The target is a flavin reductase family protein from a Rhodospirillaceae bacterium.

Target sequence: MALQTQNPVPVLPEFKDAMAEFPSGVTVATCRNARGEAYGATLSSVTSLSLDPPMVLACFARNSTTLQALYPGVSFRVHVLAEGQEDVAMAFAGRSSDKFANVDWHKDEAGPPRLKGCTLVLTCRVAHVIPGGDHMIVTGLVDDTQMAHDCRPLVYHRRRMGALPEL

The binder is a miniprotein of 81 residues, and it starts as: MSEYKEYSDEELRELLIKAIRIHTDASEEEVNKLVDFILNDEGFRENYMLYVNLGVQPDDEYSEQFISIAAFVLEVKEEKQ

The predicted pose of the binder on its target:
């Protein structure tokens, strides 16, 4: 039996290879669900959205379990990882039952888990969760920033992770 | 570009009731309680209005996910009372 369909959006086979050329910081978002259980995910996209008010956006795959913990008003953190934190990026990209087991973080601190050693930590509140194809766009109001000098950000480019070269 | 519409609570209520009934077997009492929770929480209310403005329909997977999250939050809040 033939299915009735809308005109499907064409697949663009080279798109993934094209986007591999776009360099990005490697980031991990963390949060807690309504029962206080910790969640985190390595993010596909994070960018500045607004200066006034200060906002970012972060994109999560629609099937990410972390999204179940992200709703308006919830606190979350975005971490820009540093050189040497490739294992942290891999830990939060997987589907392990305990992504935090081998990750260095501030266990006694209230709120979204705060990872140690990162070049940047943004503490945010969810403003909106917005459909975006096979992802959800989470916009966040930025309440606090913690910056580290003397470490180099981890960069993803051509499907490889490495330190940003000195400019 | 289409202008953003400020939907009334009555309009949002009708859409939310429809969505909950499509995606759950909740009783009429449970439906009304969840809708009241969503509309009285400014963050959830504004986010649902945005969904409606983007053309998200009550039977959409996005509506199902929204409802599931809101229901969980309400469940936890009631456990703490």
């Amino acid at each position: 039996m033939a299915l009735q369909t809308q005109n499907p959006v064409p697949v663009l086979p080279e798109f993934k290879d094209a986007m591999a050329e776009f360099p990005s910081g490697v980031t991990v978002a963390t949060c807690r669900n309504a029962r206080g259980e910790a969640y985190g995910a390595t993010l596909s996209s994070v960018t500045s959205l607004s200066l006034d008010p200060p906002m970012v956006l972060a994109c999560f795959a629609r099937n990410s379990t972390t999204l179940q913990a992200l709703y308006p008003g919830v606190s979350f953190r975005v971490h820009v990882l540093a050189e040497g934190q490739e294992d942290v990026a891999m830990a939060f990209a997987g589907r392990s039952s305990d992504k935090f087991a081998n990750v260095d973080w501030h266990k006694d601190e209230a709120g979204p888990p705060r990872l140690k050693g990162c070049t940047l930590v943004l503490t945010c509140r969810v403003a909106h969760v917005i459909p975006g194809g096979d992802h959800m766009i989470v916009t966040g109001l930025v309440d606090d920033t913690q910056m580290a000098h003397d470490c180099r950000p981890l960069v993803y480019h051509r499907r490889r992770m490495g330190a940003l070269p000195e400019l | 570009m289409s202008e953003y519409k400020e939907y009334s609570d009555e309009e949002l209520r009708e859409l939310l009731i429809k969505a909950i009934r499509i995606h759950t077997d909740a009783s009429e009492e449970e439906v009304n309680k969840l809708v009241d929770f969503i509309l009285n929480d400014e963050g959830f209310r504004e986010n649902y209005m945005l969904y409606v403005n983007l053309g998200v329909q009550p039977d959409d997977e996005y509506s199902e996910q929204f409802i599931s999250i809101a229901a969980f939050v309400l469940e936890v809040k009631e456990e703490k009372q």

The site on the target spans a strand from A127 to P131, helical L67 and Q68, and loop residues including A34, R35, R62, Y71 and P72. The binder faces it with its third and fourth helices. All structures and outcomes here are computer predictions, not measurements.

The binder's N47 rests on target P72 and H128 and hydrogen-bonds to the V129 backbone. Where does N47D land relative to the starting design, our current lead? Far below it in predicted binding, with no reliable pose. Aspartate probably fails to replace the amide's hydrogen-bond donor, and it brings a charge into a close contact.

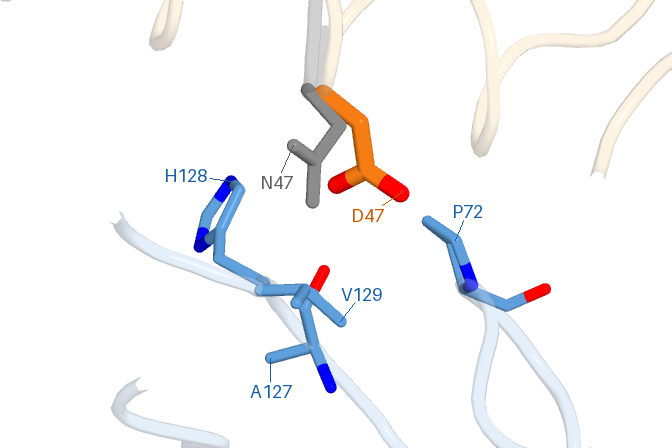
N47D, laid onto the earlier pose, near target P72, H128 and V129, with the old side chain gray, the new orange and target residues blue. These views use one predicted model apiece and draw its polar contacts as dashes; the text counts only contacts that most of the models share.

Binder G43 and K80 graze target P72 and A34 respectively, F72 lies against N33, A34 and R35, and E79 forms a salt bridge with R35. What is the predicted effect of G43E/F72L/E79L/K80Q? Strongly negative. The mutant cannot be placed confidently. Losing the salt bridge may contribute, but no change is isolated.

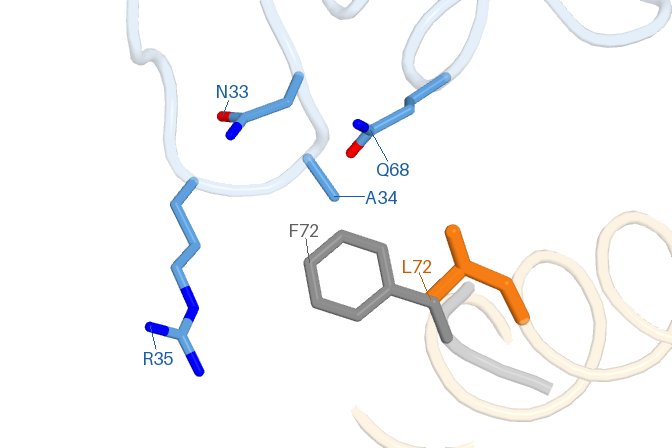
F72L beside target N33, A34 and R35.

Back at binder N47, with its P72, H128 and V129 contacts, is N47Q predicted to be better, worse or the same? Worse. Glutamine keeps the hydrogen bond and the P72 contact but packs against V129 instead of H128. Taken with aspartate, this suggests the position needs both an amide and a short reach.

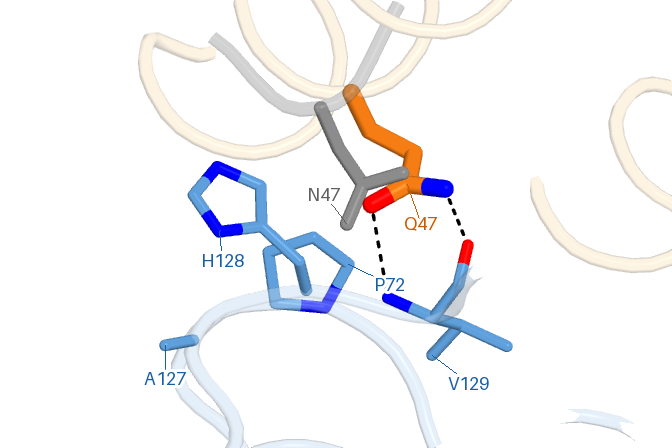
N47Q near target P72, H128 and V129.

Binder V76 sits against target A34 and R35. Could V76Y give a tighter hold? No, the predicted hold is much looser. Tyrosine keeps both contacts and adds a hydrogen bond to the A34 backbone, so the contacts don't explain the loss. The ring may simply be too bulky.

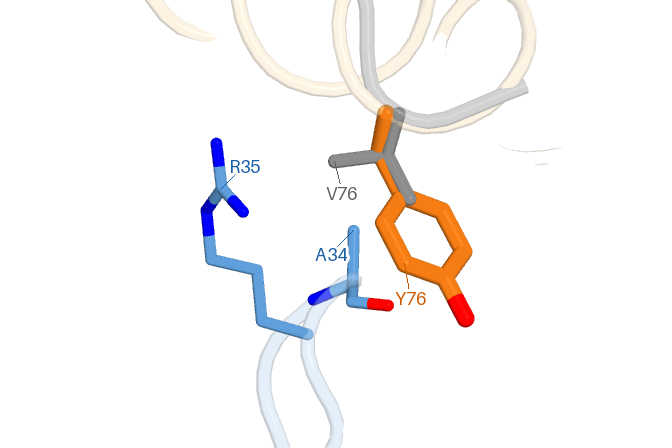
V76Y beside target A34 and R35.

Binder G43 only brushes target P72. Is G43Y expected to bind more strongly or more weakly? Much more weakly, with no dependable pose. Glycine has no side chain, and its place may leave little room for one.

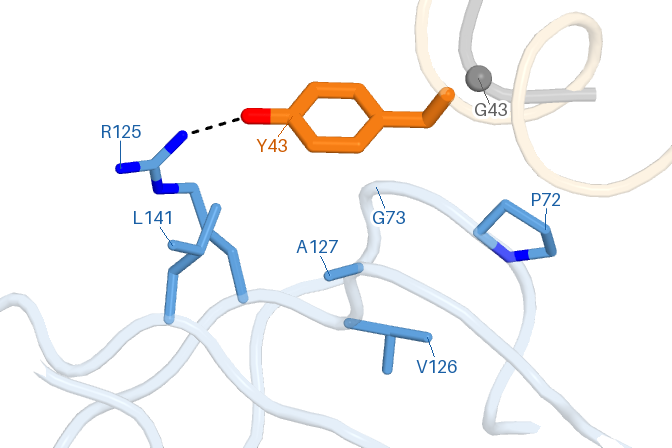
G43Y near target P72, G73 and A127.

Binder Y51 hydrogen-bonds to the target's V129 backbone and leans on P131, V73 touches Y71, and E61 and E79 pair with R62 and R35. Where does Y51A/E61W/V73Y/E79D land? Far below the current lead in the prediction, without a trustworthy pose. Several contacts are disturbed at once, so we cannot assign the blame.

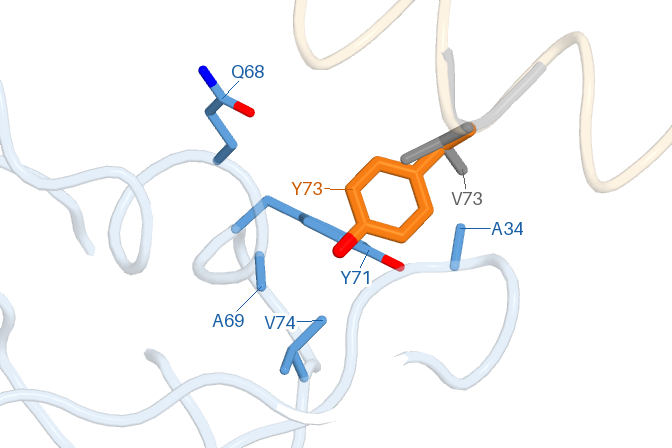
V73Y, laid onto the earlier pose, near target Q68 and Y71.

Binder I69 nestles against target Q68 and Y71. What does I69F do to predicted binding? The effect is strongly negative, and no convincing pose emerges. Both side chains are hydrophobic, so the ring's size and shape are the likely trouble.

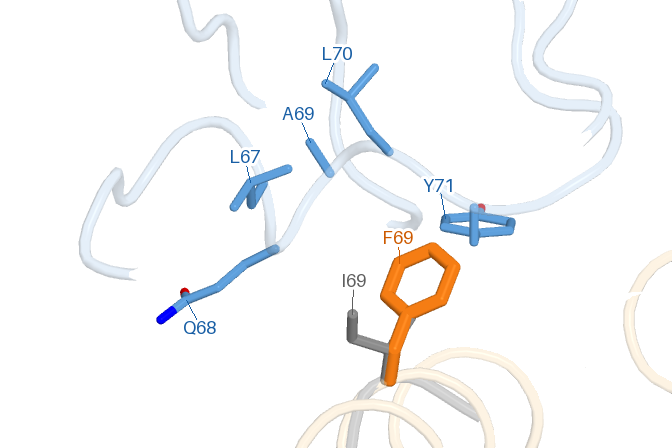
I69F, laid onto the earlier pose, near target Q68 and Y71.

Binder E79 pairs with target R35. Is E79K better, worse or the same? Worse, by prediction. Lysine puts a positive charge close to the arginine, presumably turning attraction into repulsion.

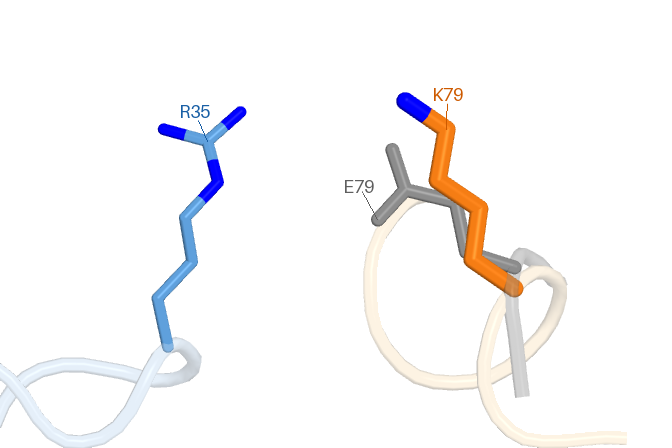
E79K beside target R35.

Binder L50 lies on target H128 and I130. Could L50I tighten the hold? Yes, a tighter hold is predicted, and this mutant becomes the current lead. Isoleucine keeps only the H128 contact, so the contacts don't account for the gain. Its branching may suit the strand's surface better.

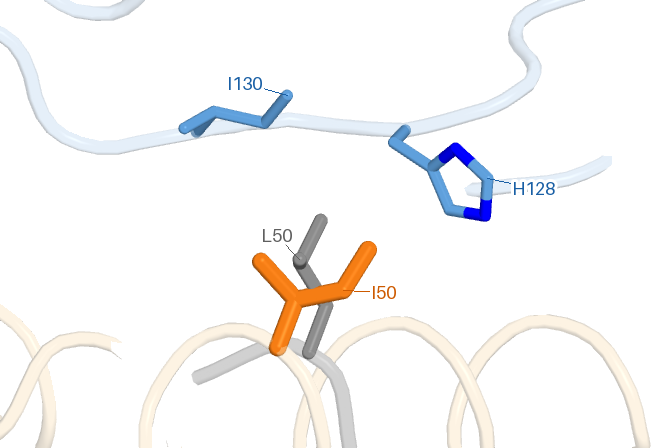
L50I beside target H128 and I130.

In the new lead, I50 touches target H128, Y51 meets V129 and P131, Q65 hydrogen-bonds to the R62 backbone, and V73 touches Y71. Is I50L/Y51W/Q65E/V73F stronger or weaker? Far weaker in the model, which finds no secure pose. Tryptophan lacks tyrosine's hydroxyl and phenylalanine may crowd Y71, but neither is tested alone.

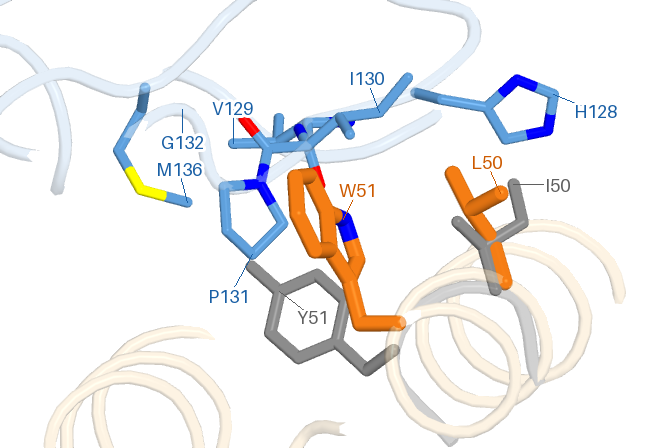
Y51W and I50L, laid onto the earlier pose, near target H128, V129 and P131.

Binder F44 and V73 both press on target Y71, while E61 and E75 form salt bridges with R62 and R35. Where does F44Y/E61D/V73I/E75A fall? Far below the current lead in predicted binding, with its placement uncertain. Three of the changes look conservative, yet together with the removal of E75's charge they are poorly tolerated.

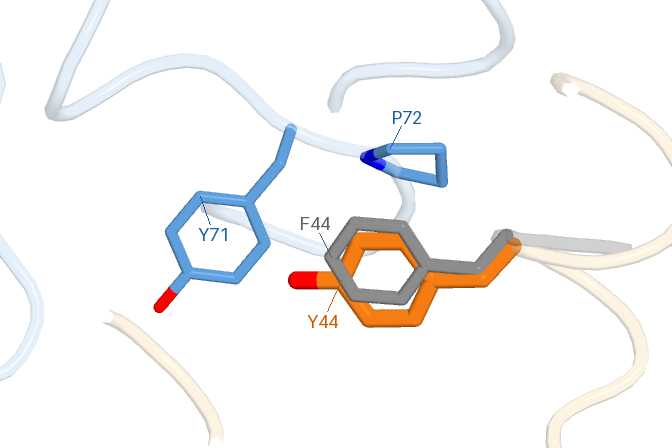
F44Y, laid onto the earlier pose, near target Y71 and P72.

Now take binder F44 alone, its ring against target Y71. What is the computed effect of F44A? Strongly negative, with no credible pose. A methyl group probably cannot cover the tyrosine as the ring does.

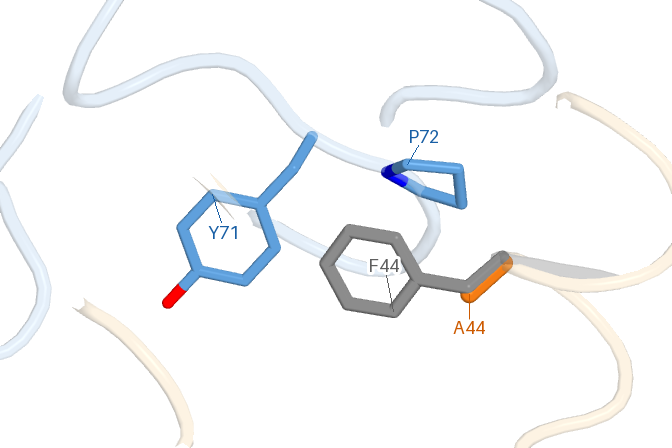
F44A, laid onto the earlier pose, near target Y71 and P72.

At that same contact with target Y71, is F44W better, worse or the same? Better in the prediction, and it becomes the current lead. Tryptophan packs against both Y71 and P72, although binder E75 loses its salt bridge with R35. With the alanine result, this suggests the patch rewards a broad aromatic face.

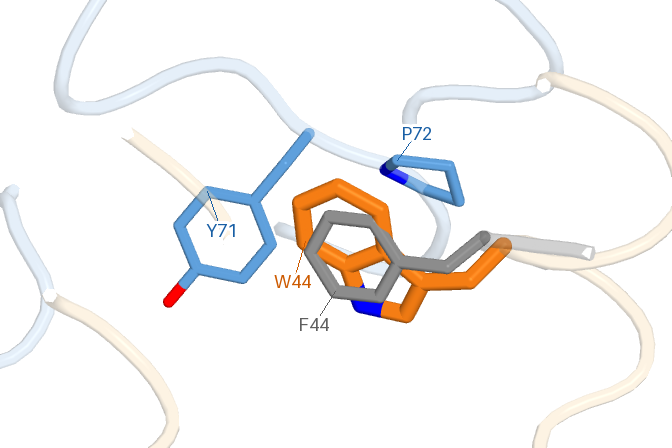
F44W beside target Y71 and P72.

Binder Q57, in a loop, has no lasting target contact, and E61 pairs with target R62. Binder Y62 touches R62, P131 and M136 and hydrogen-bonds to the G133 backbone, while F72 covers N33, A34 and R35. Could Q57E/E61D/Y62V/F72E give a tighter hold? Yes, the modelled hold is tighter, and all four changes carry forward. E57 and D61 make no stable contact, V62 keeps only P131, and E72 forms a salt bridge with R35. That new pairing may outweigh the losses, but the credit belongs to the set.

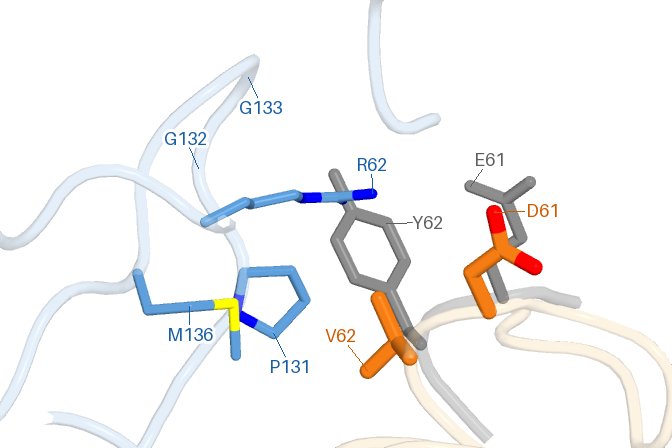
Y62V and E61D near target R62, P131 and M136.

Binder W44 now rests on target Y71 and P72, Q65 bonds to the R62 backbone, E72 pairs with R35, and V76 touches A34 and R35. Is W44I/Q65D/E72W/V76L stronger or weaker? Much weaker, as computed. D65 gains a salt bridge with R62, L76 keeps valine's contacts, and binder K80 bonds to the A34 backbone. But I44 scarcely reaches P72, W72 only grazes R35, and binder N47 slips off H128. Giving up the Y71 packing and an R35 pairing plausibly costs more than the new bonds repay.

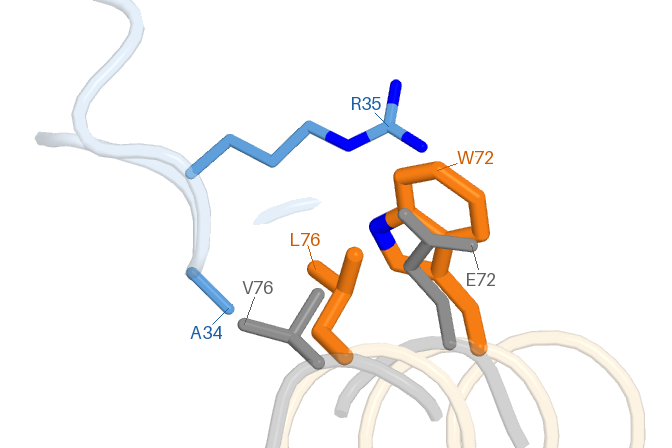
V76L and E72W beside target A34 and R35.

Binder W44 covers target Y71 and P72, D61 has no steady partner, I69 touches Q68 and Y71, and E72 pairs with R35. Where does W44F/D61P/I69R/E72L land? Below the current lead in predicted binding. F44 keeps both contacts, and P61 still has none. R69 touches Y71 and hydrogen-bonds to the L67 and L70 backbones, L72 packs against A34, and binder V62 gains M136. The smaller ring and lost salt bridge may be responsible, though this mutant cannot separate them from the other changes.

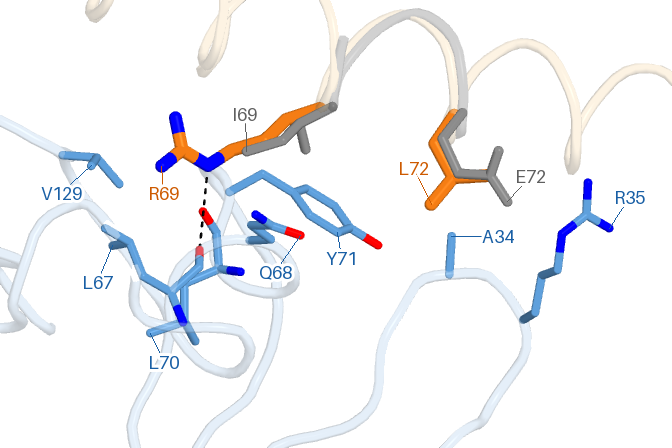
I69R and E72L near target A34, R35, L67, L70 and Y71.

The best design overall carries F44W/L50I/Q57E/E61D/Y62V/F72E. It has a confidently modelled interface and is predicted to bind far better than the start.

Final sequence: MSEYKEYSDEELRELLIKAIRIHTDASEEEVNKLVDFILNDEGWRENYMIYVNLGVEPDDDVSEQFISIAAEVLEVKEEKQ

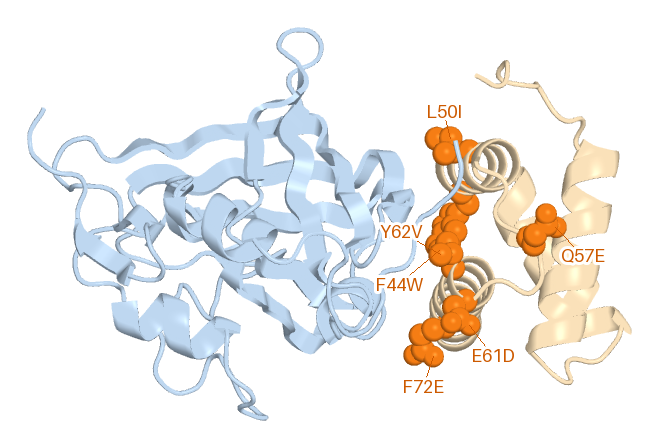
The final complex, with the target pale blue, the binder pale orange and side chains that differ from the start as orange spheres.

So what does this target want? On the binder's third helix, the predictions favor a large aromatic at 44, best of those tried tryptophan, over target Y71 and P72. They favor asparagine at 47 for the V129 backbone and isoleucine at 50 against H128. Binder Y51 also bonds to V129 and joins L54 and V62 around target P131, though these three are not tested singly.

On the fourth helix, the favored design has compact hydrophobic side chains: I69 and V73 against target Y71, and V76 against A34 and R35. Binder Q65 bonds to the target's R62 backbone, and glutamates at 72, 75 and 79 all pair with R35, the last having the most direct support.

The predictions argue against aromatic bulk at binder positions 43, 69 and 76, a small side chain at 44, an acid or a longer amide at 47, and positive charge facing target R35.